# A nanobody against the edge of a cupin domain

How can a binder grip a surface that mixes exposed backbone, acidic side chains and greasy patches? Backbone needs well-aligned hydrogen bonds, acids are costly to bury without polar partners, and hydrophobic patches need a matching shape. This site poses all three problems. It belongs to an (S)-ureidoglycine aminohydrolase cupin domain-containing protein from Pseudomonadota, and the binder is a nanobody. All structures and binding effects described here are predicted, not measured.

Target sequence: MTIQKFADVTTAELPSLDLPGIDALMKDFATQGTSGAPITFGMFRMSSGEPLAYDYEFDEYKLVLEGEIDVKDESGTTTTFTTGDVIQFAKGDKVVFSSASTGLAFYVAQR

Starting nanobody: QVQLQESGGGLVQAGGSLRLSCAASRSNGGYFRFNWYRQPPGMQRELVATIGAFGDTDYADSVKGRFTISRDRARNTVYLQMNSLKPEDTGVYYCNAYPSMYVPSDREDYWGQGTQVTVSS

Modelled complex:
């Protein structure tokens, strides 16, 4: 079977990253591919609280589905992404996530 | 805070094998990069092997083909399998964990106390 449905991922309950003061939730739903080029999709929610630093070890796209997610890059520039925006991350990027409220994103990563 | 406990060091003859373990006190959601470093007698600590938060591995040229780093996420443990050991592999081996996700103001990596590996000729 090559086609598989993952129902209701946008409303699924997401586990906490369990980091002090950080209100961030994330779940990998599935990984496809086994050698050299795996691909994983999941859901990420960033809410107000302490910002979350993230050191990327892979390429990834995030699509913001609701709310807002702020991303600060190594230059110190912060960009706000809202519903419909796509964020591109490359292996080696060091970023800081935050939100003034909450934002929900779907992601696909090469990992 | 994460605490790292190394084990598996010891005395071994050249050509022999050892398996080092590094047990972490918590998983941090499984999002640590783990490194093995070694400090040979009278020398600076050097990187030996690394395993990324999502499984990619890399090795120092001096150990490629002989050493293998791996992890067991369920046990929060990282391993270094050392085969075909040589006297120059002698040293104190340190486990290091570097979080890929962290509070910016609290950026800190973690180190174990080290385990001695002695390879006799």

Numbering is sequential along each chain, not by an antibody scheme. Each step makes its swaps in the binder and is compared with the baseline, the best design so far.

## Side chains in CDR2 and CDR3

Step 1. What do D56→G and D106→E do together? Binder D56, in CDR2, sits near the like-charged target E57, while D106, in CDR3, has no stable contact.

Result: Predicted binding is essentially unchanged, and neither swap is kept. Neither new residue holds on to the target, and removing the neighbouring negative charge brings no evident gain.

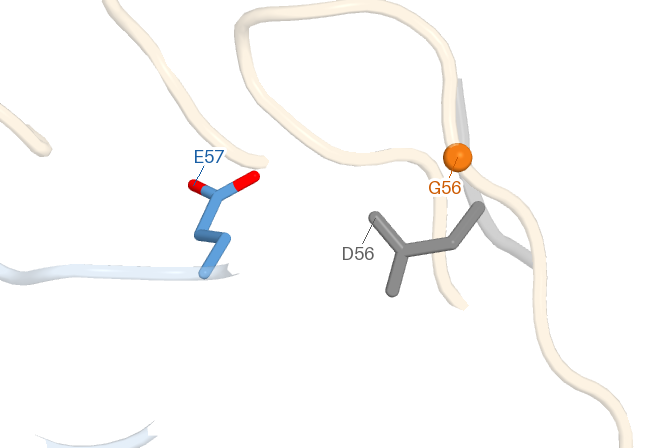
D56→G near target E57, with the old side chain gray, the new one orange and target residues blue. In every panel, a dashed line is a polar contact in that particular model; a bond that most other predictions lack is treated as absent in the text.

Step 2. What about Y102→R with V103→A in CDR3? Binder Y102 pairs its backbone with target A53, rests against A53 and D55, and hydrogen-bonds to D55. V103 leans on target I22.

Result: The design is superior by the score and becomes the baseline. R102 keeps the A53 contacts and forms a salt bridge with D55, while A103 only brushes I22, P51 and A53. Binder Y98 gains contacts with target D55 and K94. Charge pairing is a plausible reason, though either swap could contribute.

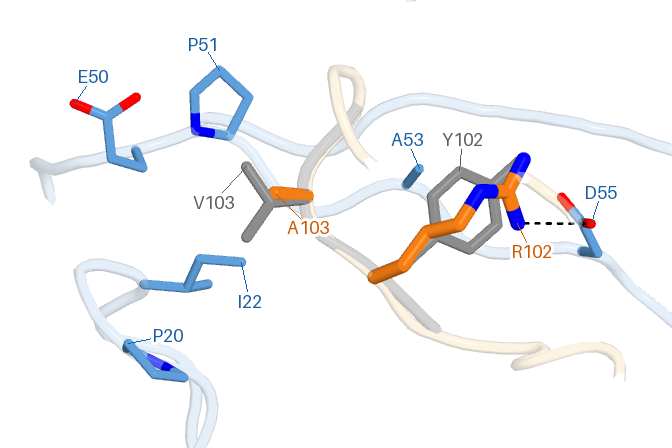
Y102→R and V103→A beside target I22, P51, A53 and D55.

Step 3. How does D106→E fare alone, at a position with no lasting target contact?

Result: Predicted binding is improved, and E106 is carried forward. It makes no stable contact either, so the interface does not explain the gain.

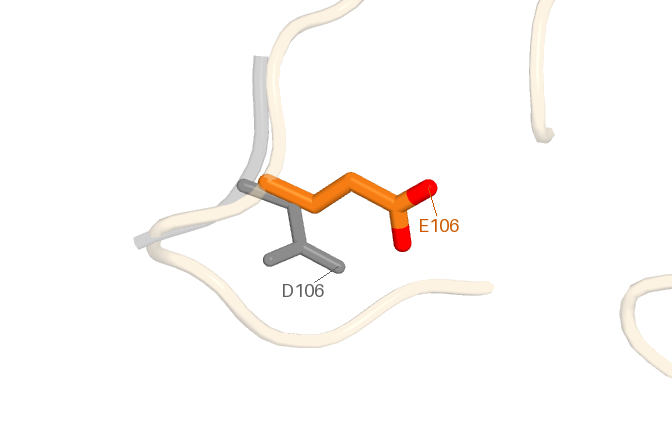
D106→E, with no target residue near enough to draw.

## The flanks at target E57 and I22

Step 4. What follows from R33→S in CDR1 and F54→Y in CDR2? Binder R33 lies against target E57, and F54 against target M26, F58 and R111.

Result: The model rates this design less likely to bind. S33 loses E57. The new tyrosine keeps F58 and R111 and hydrogen-bonds to the target's own Y54, but no longer packs against M26. Losing an arginine beside an acid may matter, as may the added hydroxyl.

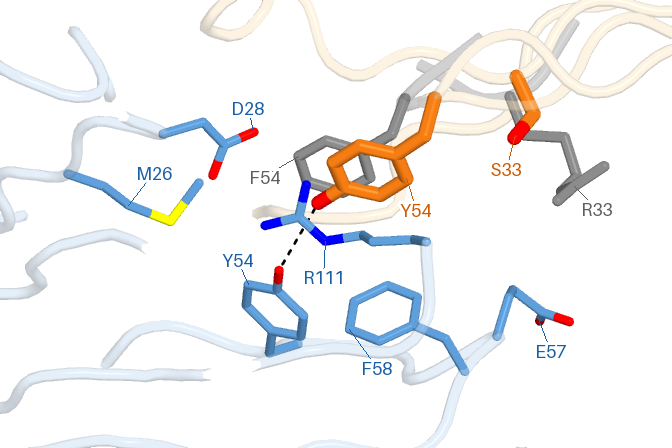
R33→S and F54→Y near target M26, Y54, E57, F58 and R111.

Step 5. What does A103→I do where the binder's alanine just grazes target I22, P51 and A53?

Result: Predicted binding is reduced. I103 packs against I22, but binder F54 loses target M26. Extra bulk here may shift how the whole nanobody sits.

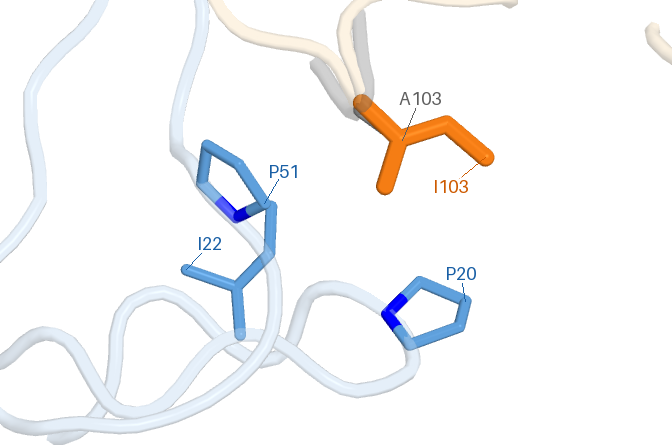
A103→I beside target P20, I22 and P51.

Step 6. And A103→L with Y98→I? Binder A103 makes only those light contacts, while Y98, also in CDR3, lies against target D55 and hydrogen-bonds to it.

Result: This pair is inferior by the score. L103 reaches target I22 and E50, while I98 loses hold of the target. The outcome fits a preference for a small residue at 103, but the two swaps cannot be separated.

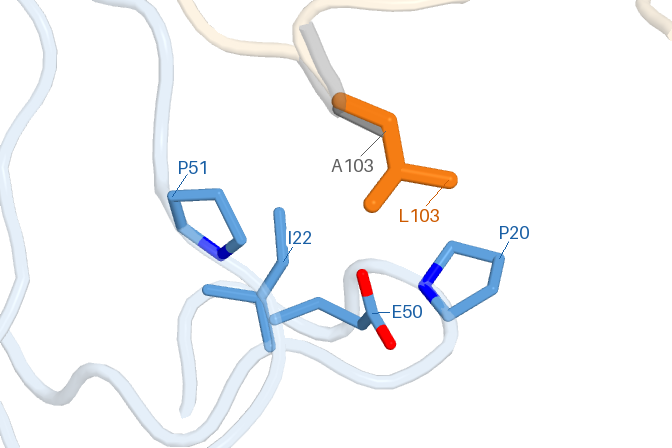
A103→L beside target I22, E50 and P51.

## The F58 patch and the target strand

Step 7. What happens with F54→L alone, where the binder's ring meets target M26, F58 and R111?

Result: Predicted binding is sharply reduced. L54 still touches F58 and R111 but not M26. Elsewhere the contacts shift, with binder Y31 losing target L17 and Y98 losing D55. A flat aromatic face probably suits the target's phenyl and guanidinium groups better than a branched chain does.

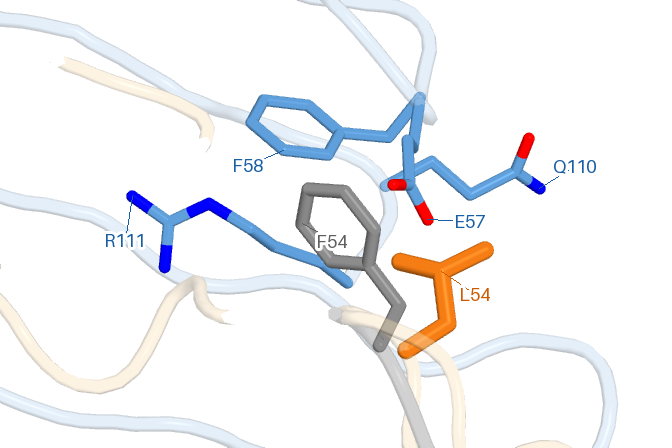
F54→L near target E57, F58 and R111, with the old binder laid onto the new pose.

Step 8. What of F54→M with R102→N? Binder F54 covers that same patch, and R102 holds target A53 and forms the salt bridge with D55.

Result: By the model, the design is far less likely to bind. M54 retains F58 and R111, while N102 keeps only the backbone bond to A53. Binder R107 takes up a salt bridge with D55, and Y98 lets go of it. Both the lost ring and the lost charge may contribute.

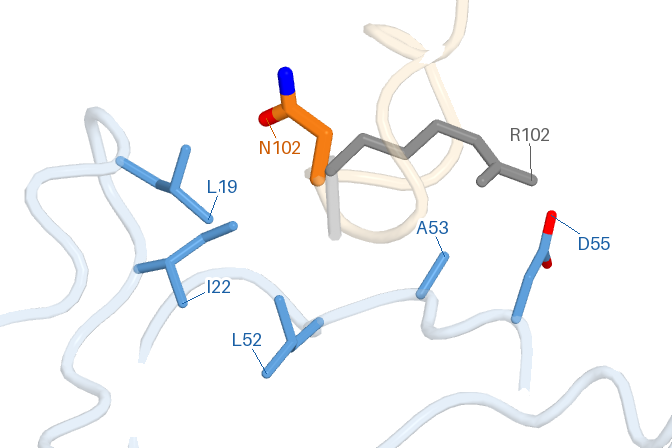
R102→N near target L52, A53 and D55.

Step 9. How do S100→V and M101→A behave in CDR3? Binder S100 pairs its backbone with target D55, and M101 reaches target L17, M26 and Y54.

Result: Predicted binding is improved, and both swaps join the baseline. V100 keeps the backbone bond and adds packing against E57, while A101 touches only Y54. Valine favors strand geometry and alanine may let the loop settle, but neither is tested alone.

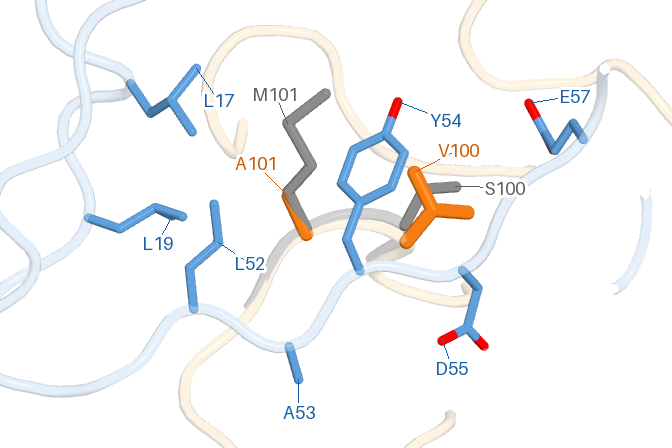
S100→V and M101→A near target L17, Y54, D55 and E57.

Step 10. What does R102→N do by itself, replacing the binder's partner for target A53 and D55?

Result: The variant is inferior by the score. The backbone bond survives, but the side-chain packing and salt bridge go. Binder R107 again pairs with D55, apparently without making up the loss, which suggests that the placement of the charge matters.

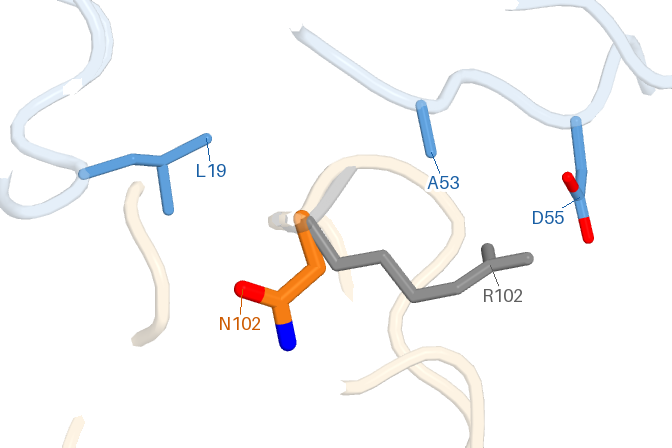
R102→N near target L19, A53 and D55.

## The polar rim

Step 11. Does charge reversal by D56→R matter, now that binder D56 has no stable contact?

Result: The score is about level, and D56 stays. R56 ends up near target K91, another positive residue. With acid and base both nearby, this position may have little to gain from either charge.

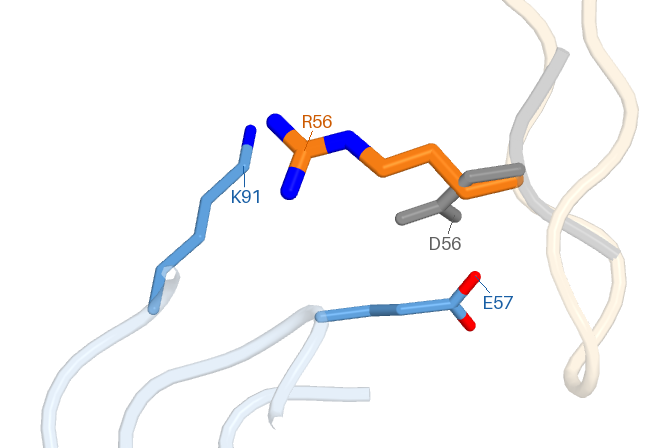
D56→R near target E57 and K91.

Step 12. What about Y98→E, where the binder's tyrosine lies against target D55 and hydrogen-bonds to both D55 and K94?

Result: Predicted binding is about the same, so Y98 remains. E98 makes no lasting contact, and binder V100 now packs against D55. The tyrosine's bonds appear dispensable in this baseline, perhaps because water can replace them.

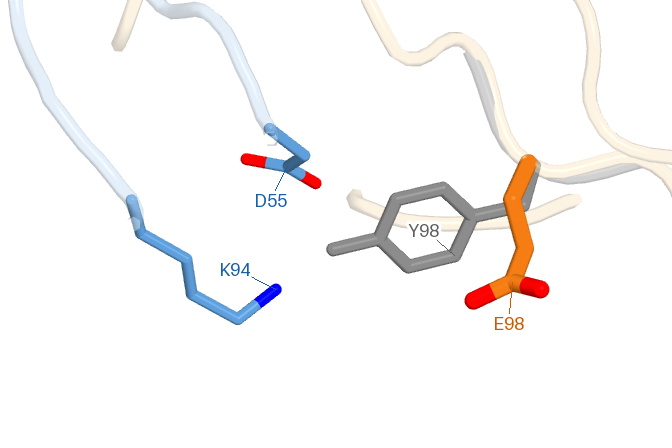
Y98→E near target D55 and K94.

Step 13. What do G52→S and A53→R do in CDR2? Binder G52 skims target E57, and binder A53 hydrogen-bonds to it through the backbone.

Result: The design is less likely to bind, by the model. S52 still only skims E57, while R53 loses the hydrogen bond and approaches target R111. The missing bond and charge repulsion are likely costs, though serine may share the blame.

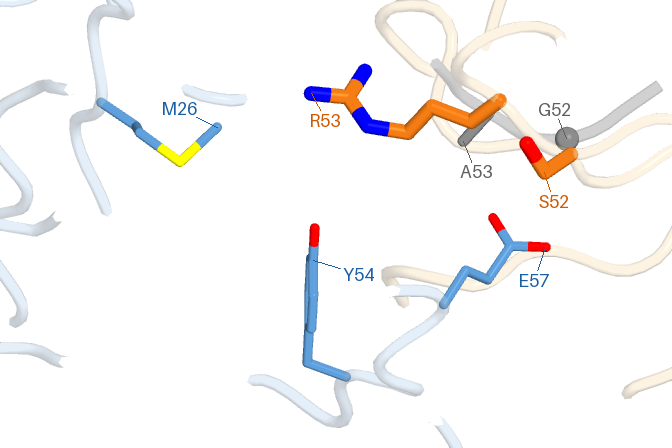
G52→S and A53→R near target M26, Y54 and E57.

## Rings and strand contacts

Step 14. How does F54→I fare with R102→M? Binder F54 rests on target F58 and R111, and R102 engages A53 and D55.

Result: Predicted binding is greatly reduced. I54 touches the same partners, and M102 keeps the A53 contacts without the salt bridge. Greasy chains seem to be poor substitutes for the ring and the charge, though each swap's share is unknown.

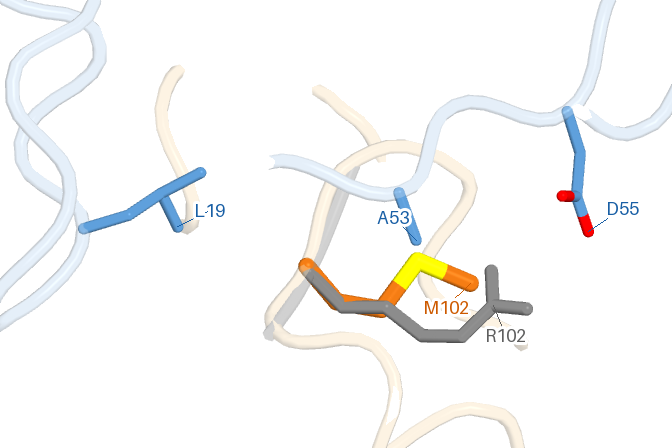
R102→M near target L19, A53 and D55.

Step 15. What does Y31→F do in CDR1, where the binder's ring lies against target L17 and M26?

Result: Predicted binding is virtually unchanged, and Y31 stays. F31 keeps both contacts and adds target Y54. The hydroxyl seems unimportant on this hydrophobic patch.

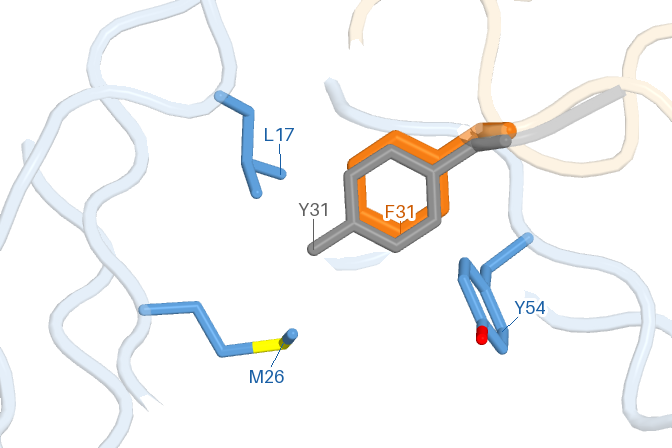
Y31→F beside target L17, M26 and Y54.

Step 16. What if V100→S and R102→Y restore the starting residues? Binder V100 contacts target D55 and E57, and R102 contacts A53 and D55.

Result: The design is far inferior by the score. Both backbone pairings persist, but position 100 loses E57, and a hydrogen bond replaces the salt bridge. Binder A53 also loses its bond to E57, and Y98 its bond to K94. Backbone pairing evidently needs suitable side chains around it.

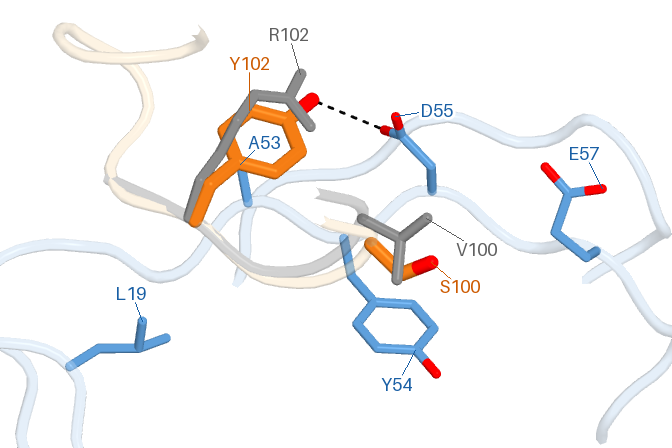
V100→S and R102→Y along target A53, Y54, D55 and E57.

Step 17. What does F54→P do to the binder's contact with target F58 and R111?

Result: Predicted binding is reduced. P54 touches E57 and R111 but loses F58, again consistent with a preference for an aromatic ring. The contacts do not explain why proline costs less than leucine did on an earlier baseline.

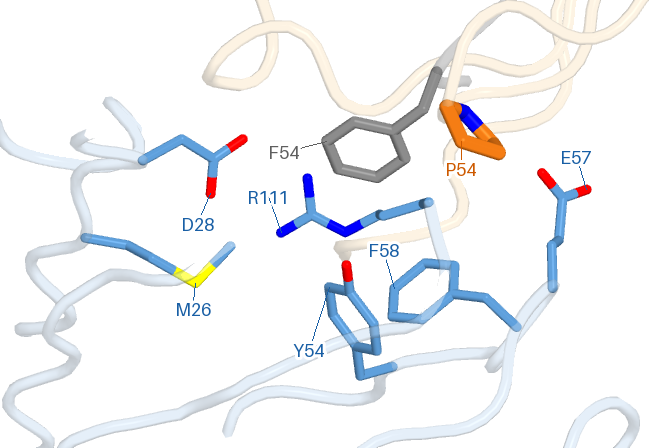
F54→P near target E57, F58 and R111.

Step 18. What follows from Y98→T with P104→G? Binder Y98 bonds to target D55 and K94, and P104, in CDR3, sits against target P51.

Result: The model finds this design much less likely to bind. T98 only grazes D55, and G104 only grazes P51. Since position 98 tolerates glutamate, suspicion falls on losing proline's packing and rigidity, but threonine may also be at fault.

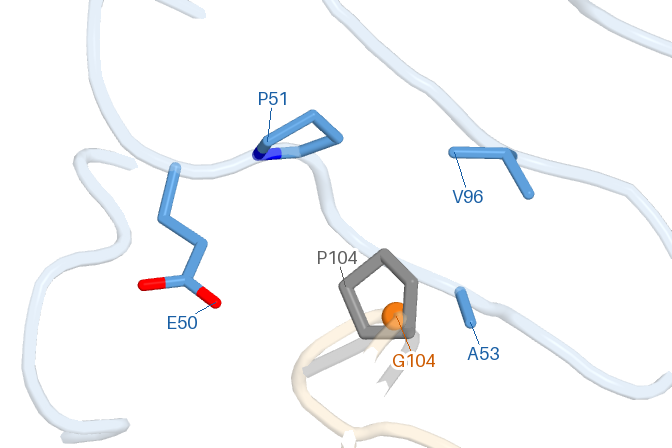
P104→G near target E50, P51, A53 and V96.

## What this target wants

The best design is the baseline from step 9, carrying S100→V, M101→A, Y102→R, V103→A and D106→E. It is far superior to the start by the score, and its interface is predicted with confidence.

Final nanobody: QVQLQESGGGLVQAGGSLRLSCAASRSNGGYFRFNWYRQPPGMQRELVATIGAFGDTDYADSVKGRFTISRDRARNTVYLQMNSLKPEDTGVYYCNAYPVARAPSEREDYWGQGTQVTVSS

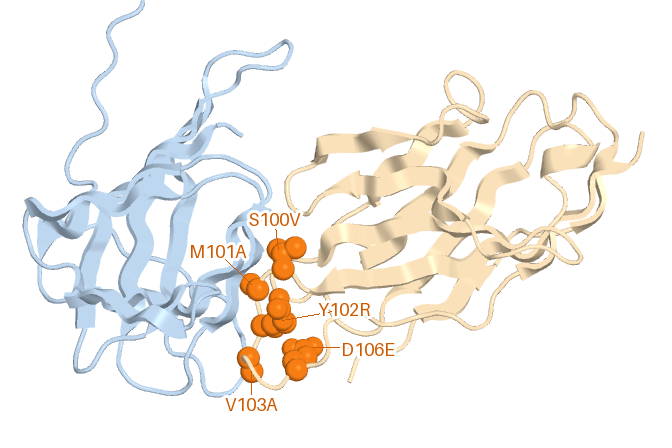
The final complex, with the target pale blue, the binder pale orange and side chains that differ from the start as orange spheres.

The predictions favor a CDR3 that pairs its backbone with the target strand, binder 100 with target D55 and binder 102 with target A53. Arginine at 102, bridging to D55, and phenylalanine at 54, against target F58 and R111, have the clearest support. Valine at 100 with alanine at 101, a small residue at 103 and proline at 104 complete the favored loop. Glutamate at 106 helps for reasons the contacts do not show.

On weaker evidence from paired swaps, the predictions also favor keeping binder R33 and A53 to engage target E57. Either tyrosine or phenylalanine suits position 31, against target L17 and M26, and position 56 appears tolerant. They disfavor aliphatic residues at 54, neutral residues at 102, bulk at 103 and a positive charge facing target R111. More contact alone does not reliably improve predicted binding.